# A nanobody against an Arabidopsis pectinesterase inhibitor domain

## The starting interface

The starting design is a nanobody that lays all three of its complementarity-determining regions (CDRs) across a helical face of its target, a pectinesterase inhibitor domain-containing protein from Arabidopsis.

Target sequence: MQGLVNMVYQQTERLGYNNLEMFKGLDRTENYSKLKKYYRSCVKEYELSNKAIEEAKGFASSKAYRSASEAASRAFGSVFVCEAYLEGSKTPGYVTTRNWWFERMCDIDKIFTDLLISTKF

Starting nanobody: ELQLVESGGGLVQAGGSLTVSCAASGSISNVKLMGWSRQAPGKERELVAEISTNGITNYADTVKGRFTISRDNAKNTLYLQMNSLKPEDTAMYYCAALLYNFRTRRKYDYWGQGTQVTVSG

Structure prediction before any mutation:
């Protein structure tokens, strides 16, 4: 179970870095000032989310599963705000899809981490 | 259920300043995004400013540099400080909050009743 938890956190981290670079690129190339500001805000939210996933991974590796679960929730919350910024904007469909997958990976991280909380005596 | 109550609206001379407040009925520490929108008679509601739980802010171009959004989690209160007011800033100002729900595909889940700001020349 610990090996699986480490693996899902690694996958979430990889996706988070890829999505951060996606938003940096969108920020650089977007000409509509309102949407550009939201892409820039999403860069900041993914920076915070990626830091939270790194912390969660470290906590999970040291078996601090409650702290890991809380950090995974913080990562989810940051990307949720990014998604809210973009609501109602004309964004490419892959942006929505990639945010959705990252949120799902945060959920998976939390589910597997929480299982280890409930089995530890 | 989160309830939002705006206050501090009134009549102010052009070039003047005014701060509107939004008191929440409960803790806003878990509120992911809060914002101010405004609606002048016969016009559509317009997002003015927003602030995330992480302190990241966004402003409409029409108010940038003049308005400052802030939140005080200890007082469960959102603020909008409005400087260099113009007659075109005359509107009903609404407080809004986002907790969780994406089902309606609306950005904000909770809205206040509004406070009137009138800027005379």
């Amino acid at each position: 179970m610990q090996g699986l938890v480490n693996m899902v956190y690694q996958q979430t981290e990889r996706l988070g870095y890829n999505n951060l670079e996606m938003f940096k690129g969108l920020d650089r190339t977007e000409n509509y000032s309102k949407l550009k500001k939201y892409y820039r805000s999403c860069v900041k939210e993914y920076e915070l989310s990626n830091k939270a996933i790194e912390e969660a991974k470290g906590f999970a590796s040291s078996k601090a599963y409650r702290s890991a679960s809380e950090a995974a929730s913080r990562a989810f919350g940051s990307v949720f705000v990014c998604e809210a910024y973009l609501e109602g904007s004309k964004t490419p469909g892959y942006v929505t899809t990639r945010n959705w997958w990252f949120e799902r990976m945060c959920d998976i991280d939390k589910i597997f981490t929480d299982l280890l909380i409930s089995t530890k005596f | 259920e989160l309830q939002l109550v705006e206050s501090g609206g009134g009549l102010v001379q052009a070039g003047g300043s005014l701060t509107v407040s939004c008191a929440a009925s409960g803790s806003i520490s878990n509120v992911k995004l809060m914002g101010w929108s405004r609606q002048a008679p016969g016009k559509e509601r317009e997002l003015v400013a927003e602030i995330s739980t992480n302190g990241i802010t966004n402003y409409a171009d029409t108010v940038k540099g003049r308005f400052t959004i802030s939140r005080d989690n200890a007082k469960n209160t959102l603020y909008l400080q409005m400087n260099s007011l113009k007659p075109e800033d005359t509107a009903m100002y609404y407080c809004a909050a986002l907790l969780y729900n994406f089902r309606t595909r609306r950005k904000y889940d909770y809205w206040g009743q509004g406070t009137q700001v009138t800027v005379s020349g």

Residues are numbered sequentially along each chain, not by an antibody scheme. All structures and effects described here are computed predictions, and real binding may differ.

CDR2 supplies most of the polar contacts. Its E50 hydrogen-bonds to target Y38, N58 to target S41, S52 to target E45, and N54 to target E45 and S78. Target K37 meets the binder's Y59 backbone and forms a salt bridge with framework D61. The other loops add packing: K32 and L98 rest on target F80, L33 on target Y85, and K107 on target A84. Each mutant is built on the best design so far, called the reference, and compared with it.

## Around target Y85, E45 and Y38

The first mutant pairs L33W in CDR1 with Y100V in CDR3, and is predicted to weaken binding greatly. In the reference, L33 lies against target Y85 while Y100 only grazes target F80. The mutant cannot be placed reliably on the target. Tryptophan may be too large for the space leucine fills, although the two swaps cannot be judged separately.

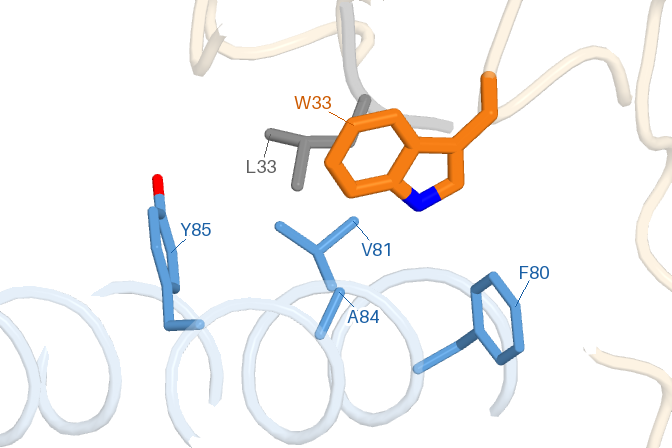
L33W beside target F80, V81, A84 and Y85, with the old side chain in gray, the new one in orange and target residues in blue. Only one of the repeated predictions is pictured each time, with dashes for its possible hydrogen bonds; the description keeps to bonds found in a majority of the models.

For N54P in CDR2 with K107S in CDR3, the predicted effect is strongly negative. Besides its hydrogen bonds, N54 leans on target L48, and K107 hydrogen-bonds to target Y38. Proline has no polar side-chain group and constrains the backbone, while serine lacks lysine's reach. Either change could explain why no dependable binding mode emerges.

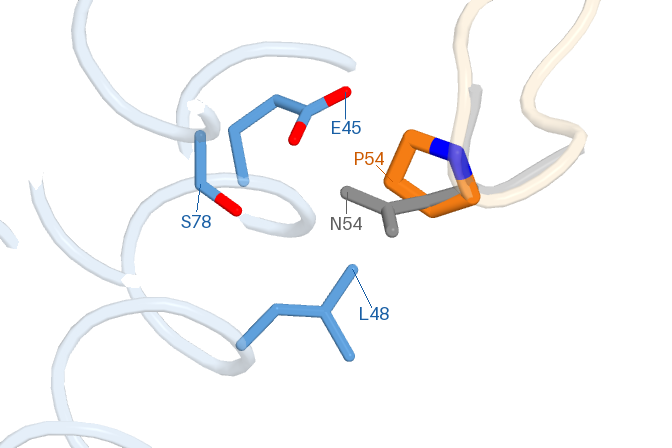
N54P laid onto the reference pose, with target E45, L48 and S78.

Combining I56M in CDR2 with L99Y in CDR3 is predicted to diminish binding. I56 sits against target K44 and E45, whereas L99 merely brushes target F80. The mutant's placement is uncertain, perhaps because flexible methionine fits less snugly than branched isoleucine, though the tyrosine may contribute.

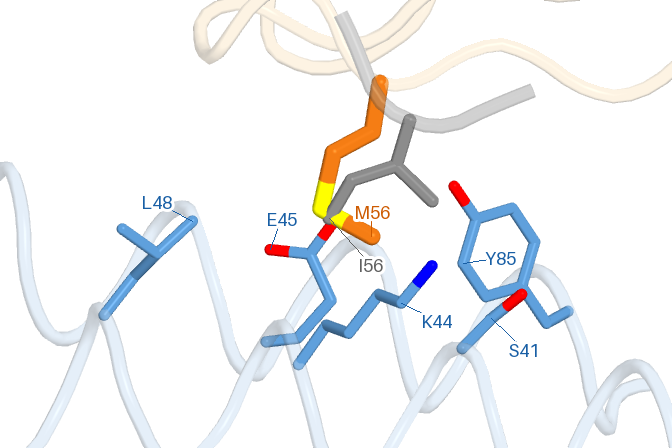
I56M with target S41, K44, E45, L48 and Y85.

The single CDR3 swap K107L is predicted to be very harmful. Leucine could in principle still cover target A84, but it cannot hydrogen-bond to target Y38, and the complex becomes ill defined. This suggests that the position needs lysine's length or charged tip, which would also fit the earlier mutant carrying serine.

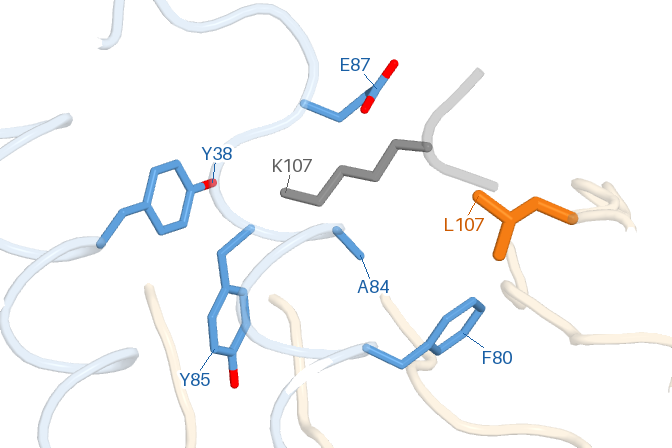
K107L laid onto the reference pose, with target Y38, F80, A84, Y85 and E87.

## The loops over target F80

Y100M and R105F, both in CDR3, are together predicted to be harmless but no help, so the reference stays. Methionine skims target F80 as tyrosine does, and the faint contact of R105 with target E87 disappears. Elsewhere, binder S52 loses its hydrogen bond to target E45, and binder K64 approaches the like-charged target K37. Both shifts look unfavorable, so the contacts do not fully explain the even outcome.

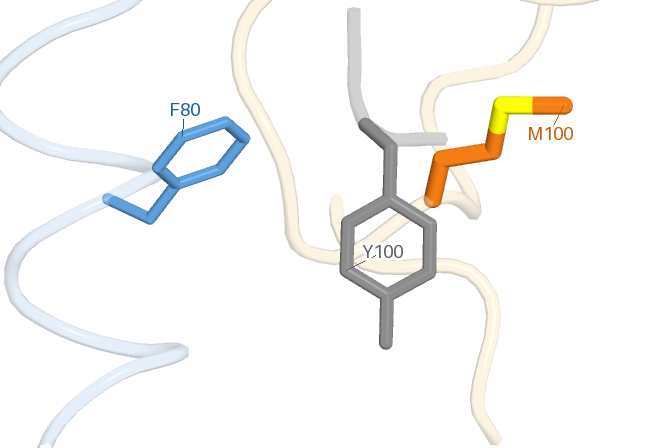
Y100M next to target F80.

K32F in CDR1 with L99R in CDR3 is predicted to strengthen binding, and both swaps enter the reference. Where K32 rests on target F80, the phenylalanine settles on target G77. Glycine leaves an open patch on a helix, which a flat ring can plausibly cover. R99, like the leucine before it, hardly reaches target F80, but its share of the gain is unknown.

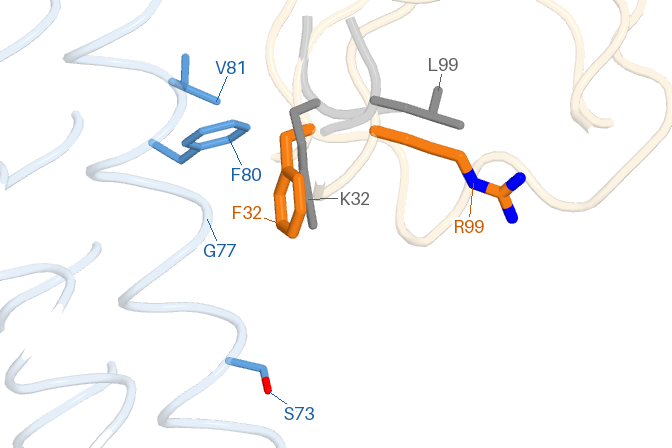
K32F and L99R with target S73, G77, F80 and V81.

## Around target V81 and E45

A mutant with L33H in CDR1 and F102R in CDR3 is predicted to diminish binding sharply. L33 now contacts target V81 as well as Y85, while F102 lightly touches target R104. No clear arrangement is found for the mutant. Histidine brings polarity to a hydrophobic contact, and arginine may be repelled by target R104. Both mutants that put a ring at position 33 fare badly, though each carries a second swap.

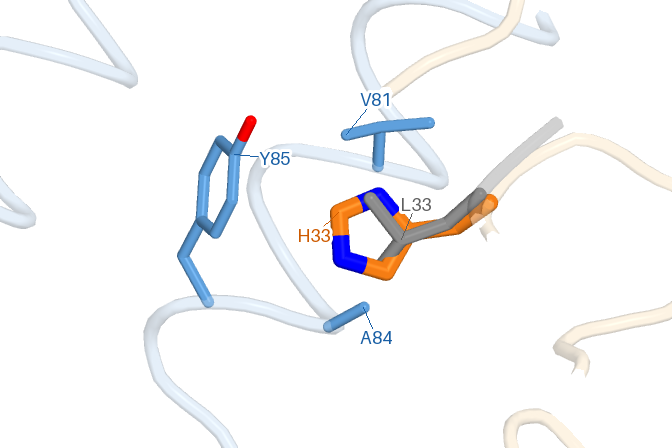
L33H with target V81, A84 and Y85.

S52N in CDR2 and Y100F in CDR3 together have a strongly negative predicted effect. S52 hydrogen-bonds to target E45 while tucked against target V81, and Y100 now lies on target F76. The mutant has no trustworthy pose. Since phenylalanine keeps the ring, crowding by the larger asparagine is a plausible, unproven cause.

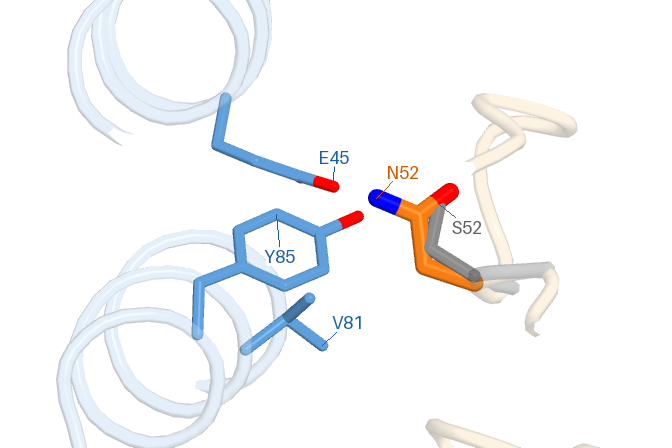
S52N laid onto the reference pose, with target E45, V81 and Y85.

On its own, the CDR2 swap I56L is predicted to weaken binding. Leucine has the same size as isoleucine and branches one carbon further out, yet the docking becomes unreliable. Taken with the methionine mutant, this suggests that the surface formed by target K44 and E45 prefers branching close to the backbone.

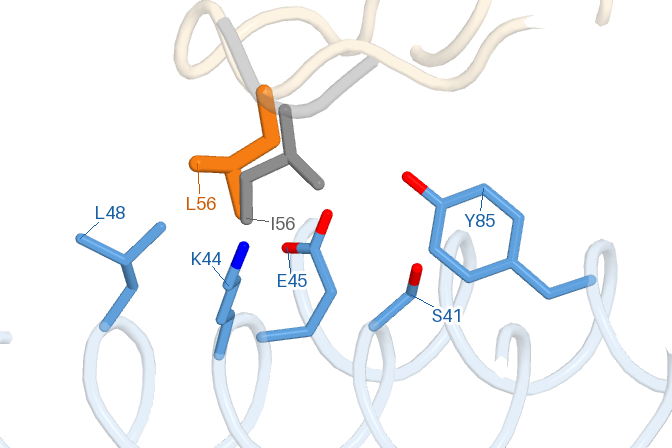
I56L with target S41, K44, E45, L48 and Y85.

## From target F76 to E87

I28T in CDR1 with T104I in CDR3 is predicted to boost binding greatly, and both swaps are carried forward. Position 28 makes no lasting contact before or after. T104 touches only target F80, whereas isoleucine spreads over target F80, E83, A84 and E87, and binder Y100 also gains packing against target F80. Broader nonpolar contact is the likely explanation, although an indirect effect of I28T cannot be excluded.

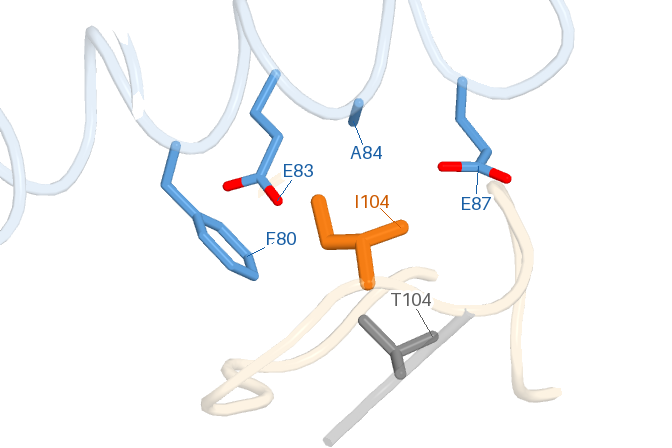
T104I with target F80, E83, A84 and E87, the old binder laid onto the new pose.

Introducing S29F in CDR1 and N101D in CDR3 is predicted to be very harmful. S29 has no stable contact and N101 only brushes target F80, so lost contacts do not explain why the mutant fails to settle on the target. A change in loop shape, or a negative charge beside an aromatic patch, might be responsible.

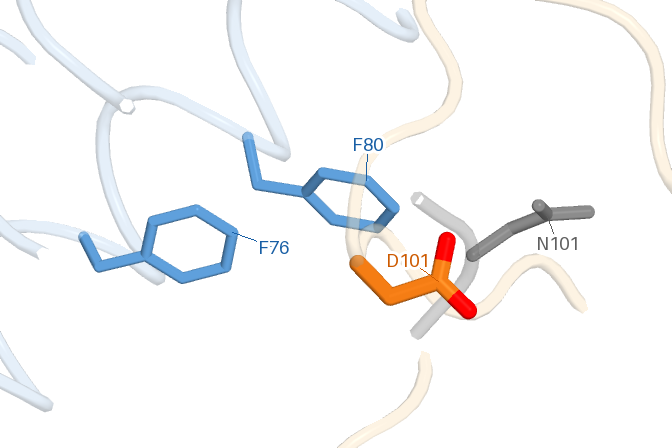
N101D laid onto the reference pose, with target F76 and F80.

With T53L in CDR2 and I104N in CDR3, binding is predicted to weaken greatly. Asparagine keeps none of isoleucine's packing from target F80 to E87. L53 also loses threonine's slight contact with target V81, and its neighbor N54 no longer hydrogen-bonds to target E45. The result fits a preference for a nonpolar residue at 104, but the disturbance in CDR2 could matter too.

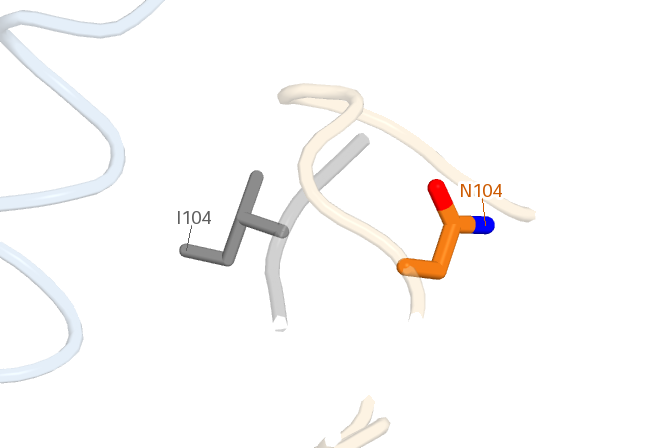
I104N, the old binder laid onto the new pose, with no target residue close enough to draw.

The lone CDR2 swap S52Y is predicted to diminish binding severely. Serine fits between target E45 and V81, and with tyrosine there the nanobody finds no convincing position. Tyrosine and asparagine can both donate hydrogen bonds, so size is the likelier problem for both replacements.

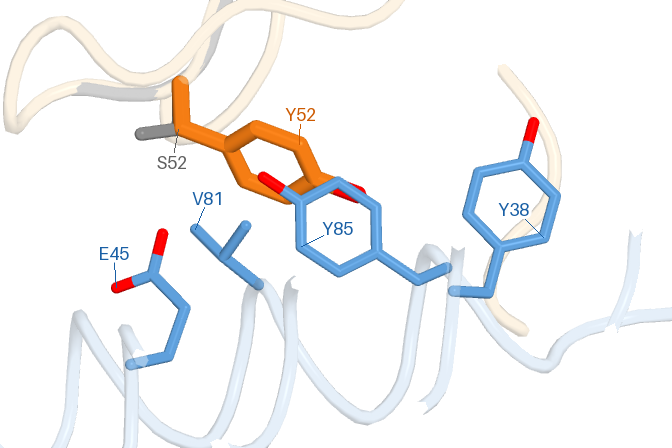
S52Y laid onto the reference pose, with target Y38, E45, V81 and Y85.

For F32G in CDR1 with R105F in CDR3, the predicted effect is neutral, and the reference is kept. Glycine gives up the ring's packing on target G77 and F80 and just grazes target V81, while position 105 stays in marginal contact with target E87. Binder Y100 gains contact with target G77, and N101 with target F80, so CDR3 may compensate by covering the vacated surface.

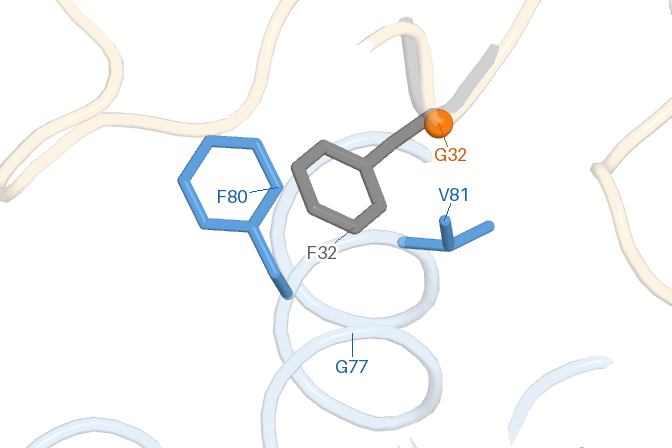
F32G with target G77, F80 and V81.

D109Y, alone in CDR3, is predicted to strengthen binding greatly and joins the reference. Aspartate makes no consistent contact, whereas tyrosine reaches target E87 with a hydrogen bond. Removing a negative charge near that glutamate may help as well. The interface also adjusts: binder F102 gains packing on target S73 and F76, L33 shifts from target Y85 to V81, and I104 releases target F80 and E83. The gain belongs to this swap, though perhaps not to its hydrogen bond alone.

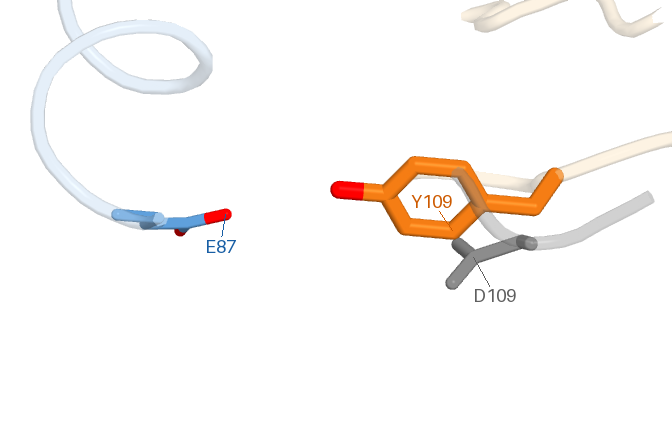
D109Y with target E87.

## The interface as a whole

The best design carries I28T, K32F, L99R, T104I and D109Y. Its interface is modelled with confidence, and it is predicted to bind far better than the starting nanobody.

Final sequence: ELQLVESGGGLVQAGGSLTVSCAASGSTSNVFLMGWSRQAPGKERELVAEISTNGITNYADTVKGRFTISRDNAKNTLYLQMNSLKPEDTAMYYCAALRYNFRIRRKYYYWGQGTQVTVSG

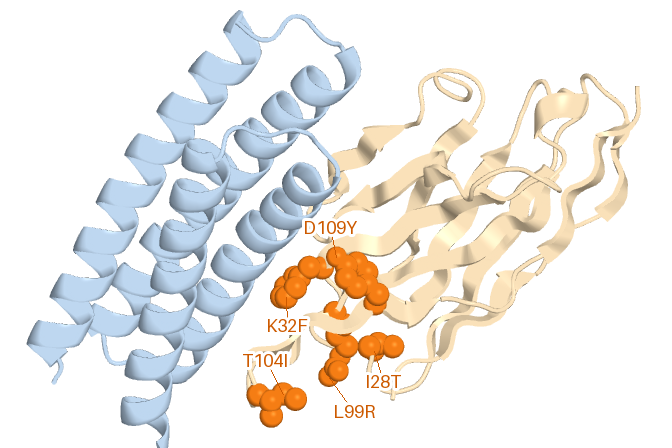
The final complex, with the target in pale blue, the binder in pale orange and the side chains that differ from the start as orange spheres.

The predictions favor a binder that keeps the polar network in and beside CDR2, where E50, S52, N54, N58, the Y59 backbone and D61 engage target K37, Y38, S41, E45 and S78. They point to a small hydrogen-bond donor at 52 and isoleucine at 56. Over target F76, G77, F80 and V81, they favor nonpolar cover from binder F32, L33, L98, Y100 and F102, with some latitude at 32 and 100. Isoleucine is the preferred residue tried at 104, although it is not among the main contacts of the final model.

Near target E87, the predictions favor tyrosine at 109 and lysine at 107, which in the final model forms a salt bridge with that glutamate and lies on target F80. Binder R105 now pairs with target D107 and rests on target I111, though it appears replaceable in earlier references. The clearest things to avoid are bulk at 52 and leucine at 56 or 107. Paired swaps also argue, less firmly, against rings at 33, proline at 54, aspartate at 101 and asparagine at 104.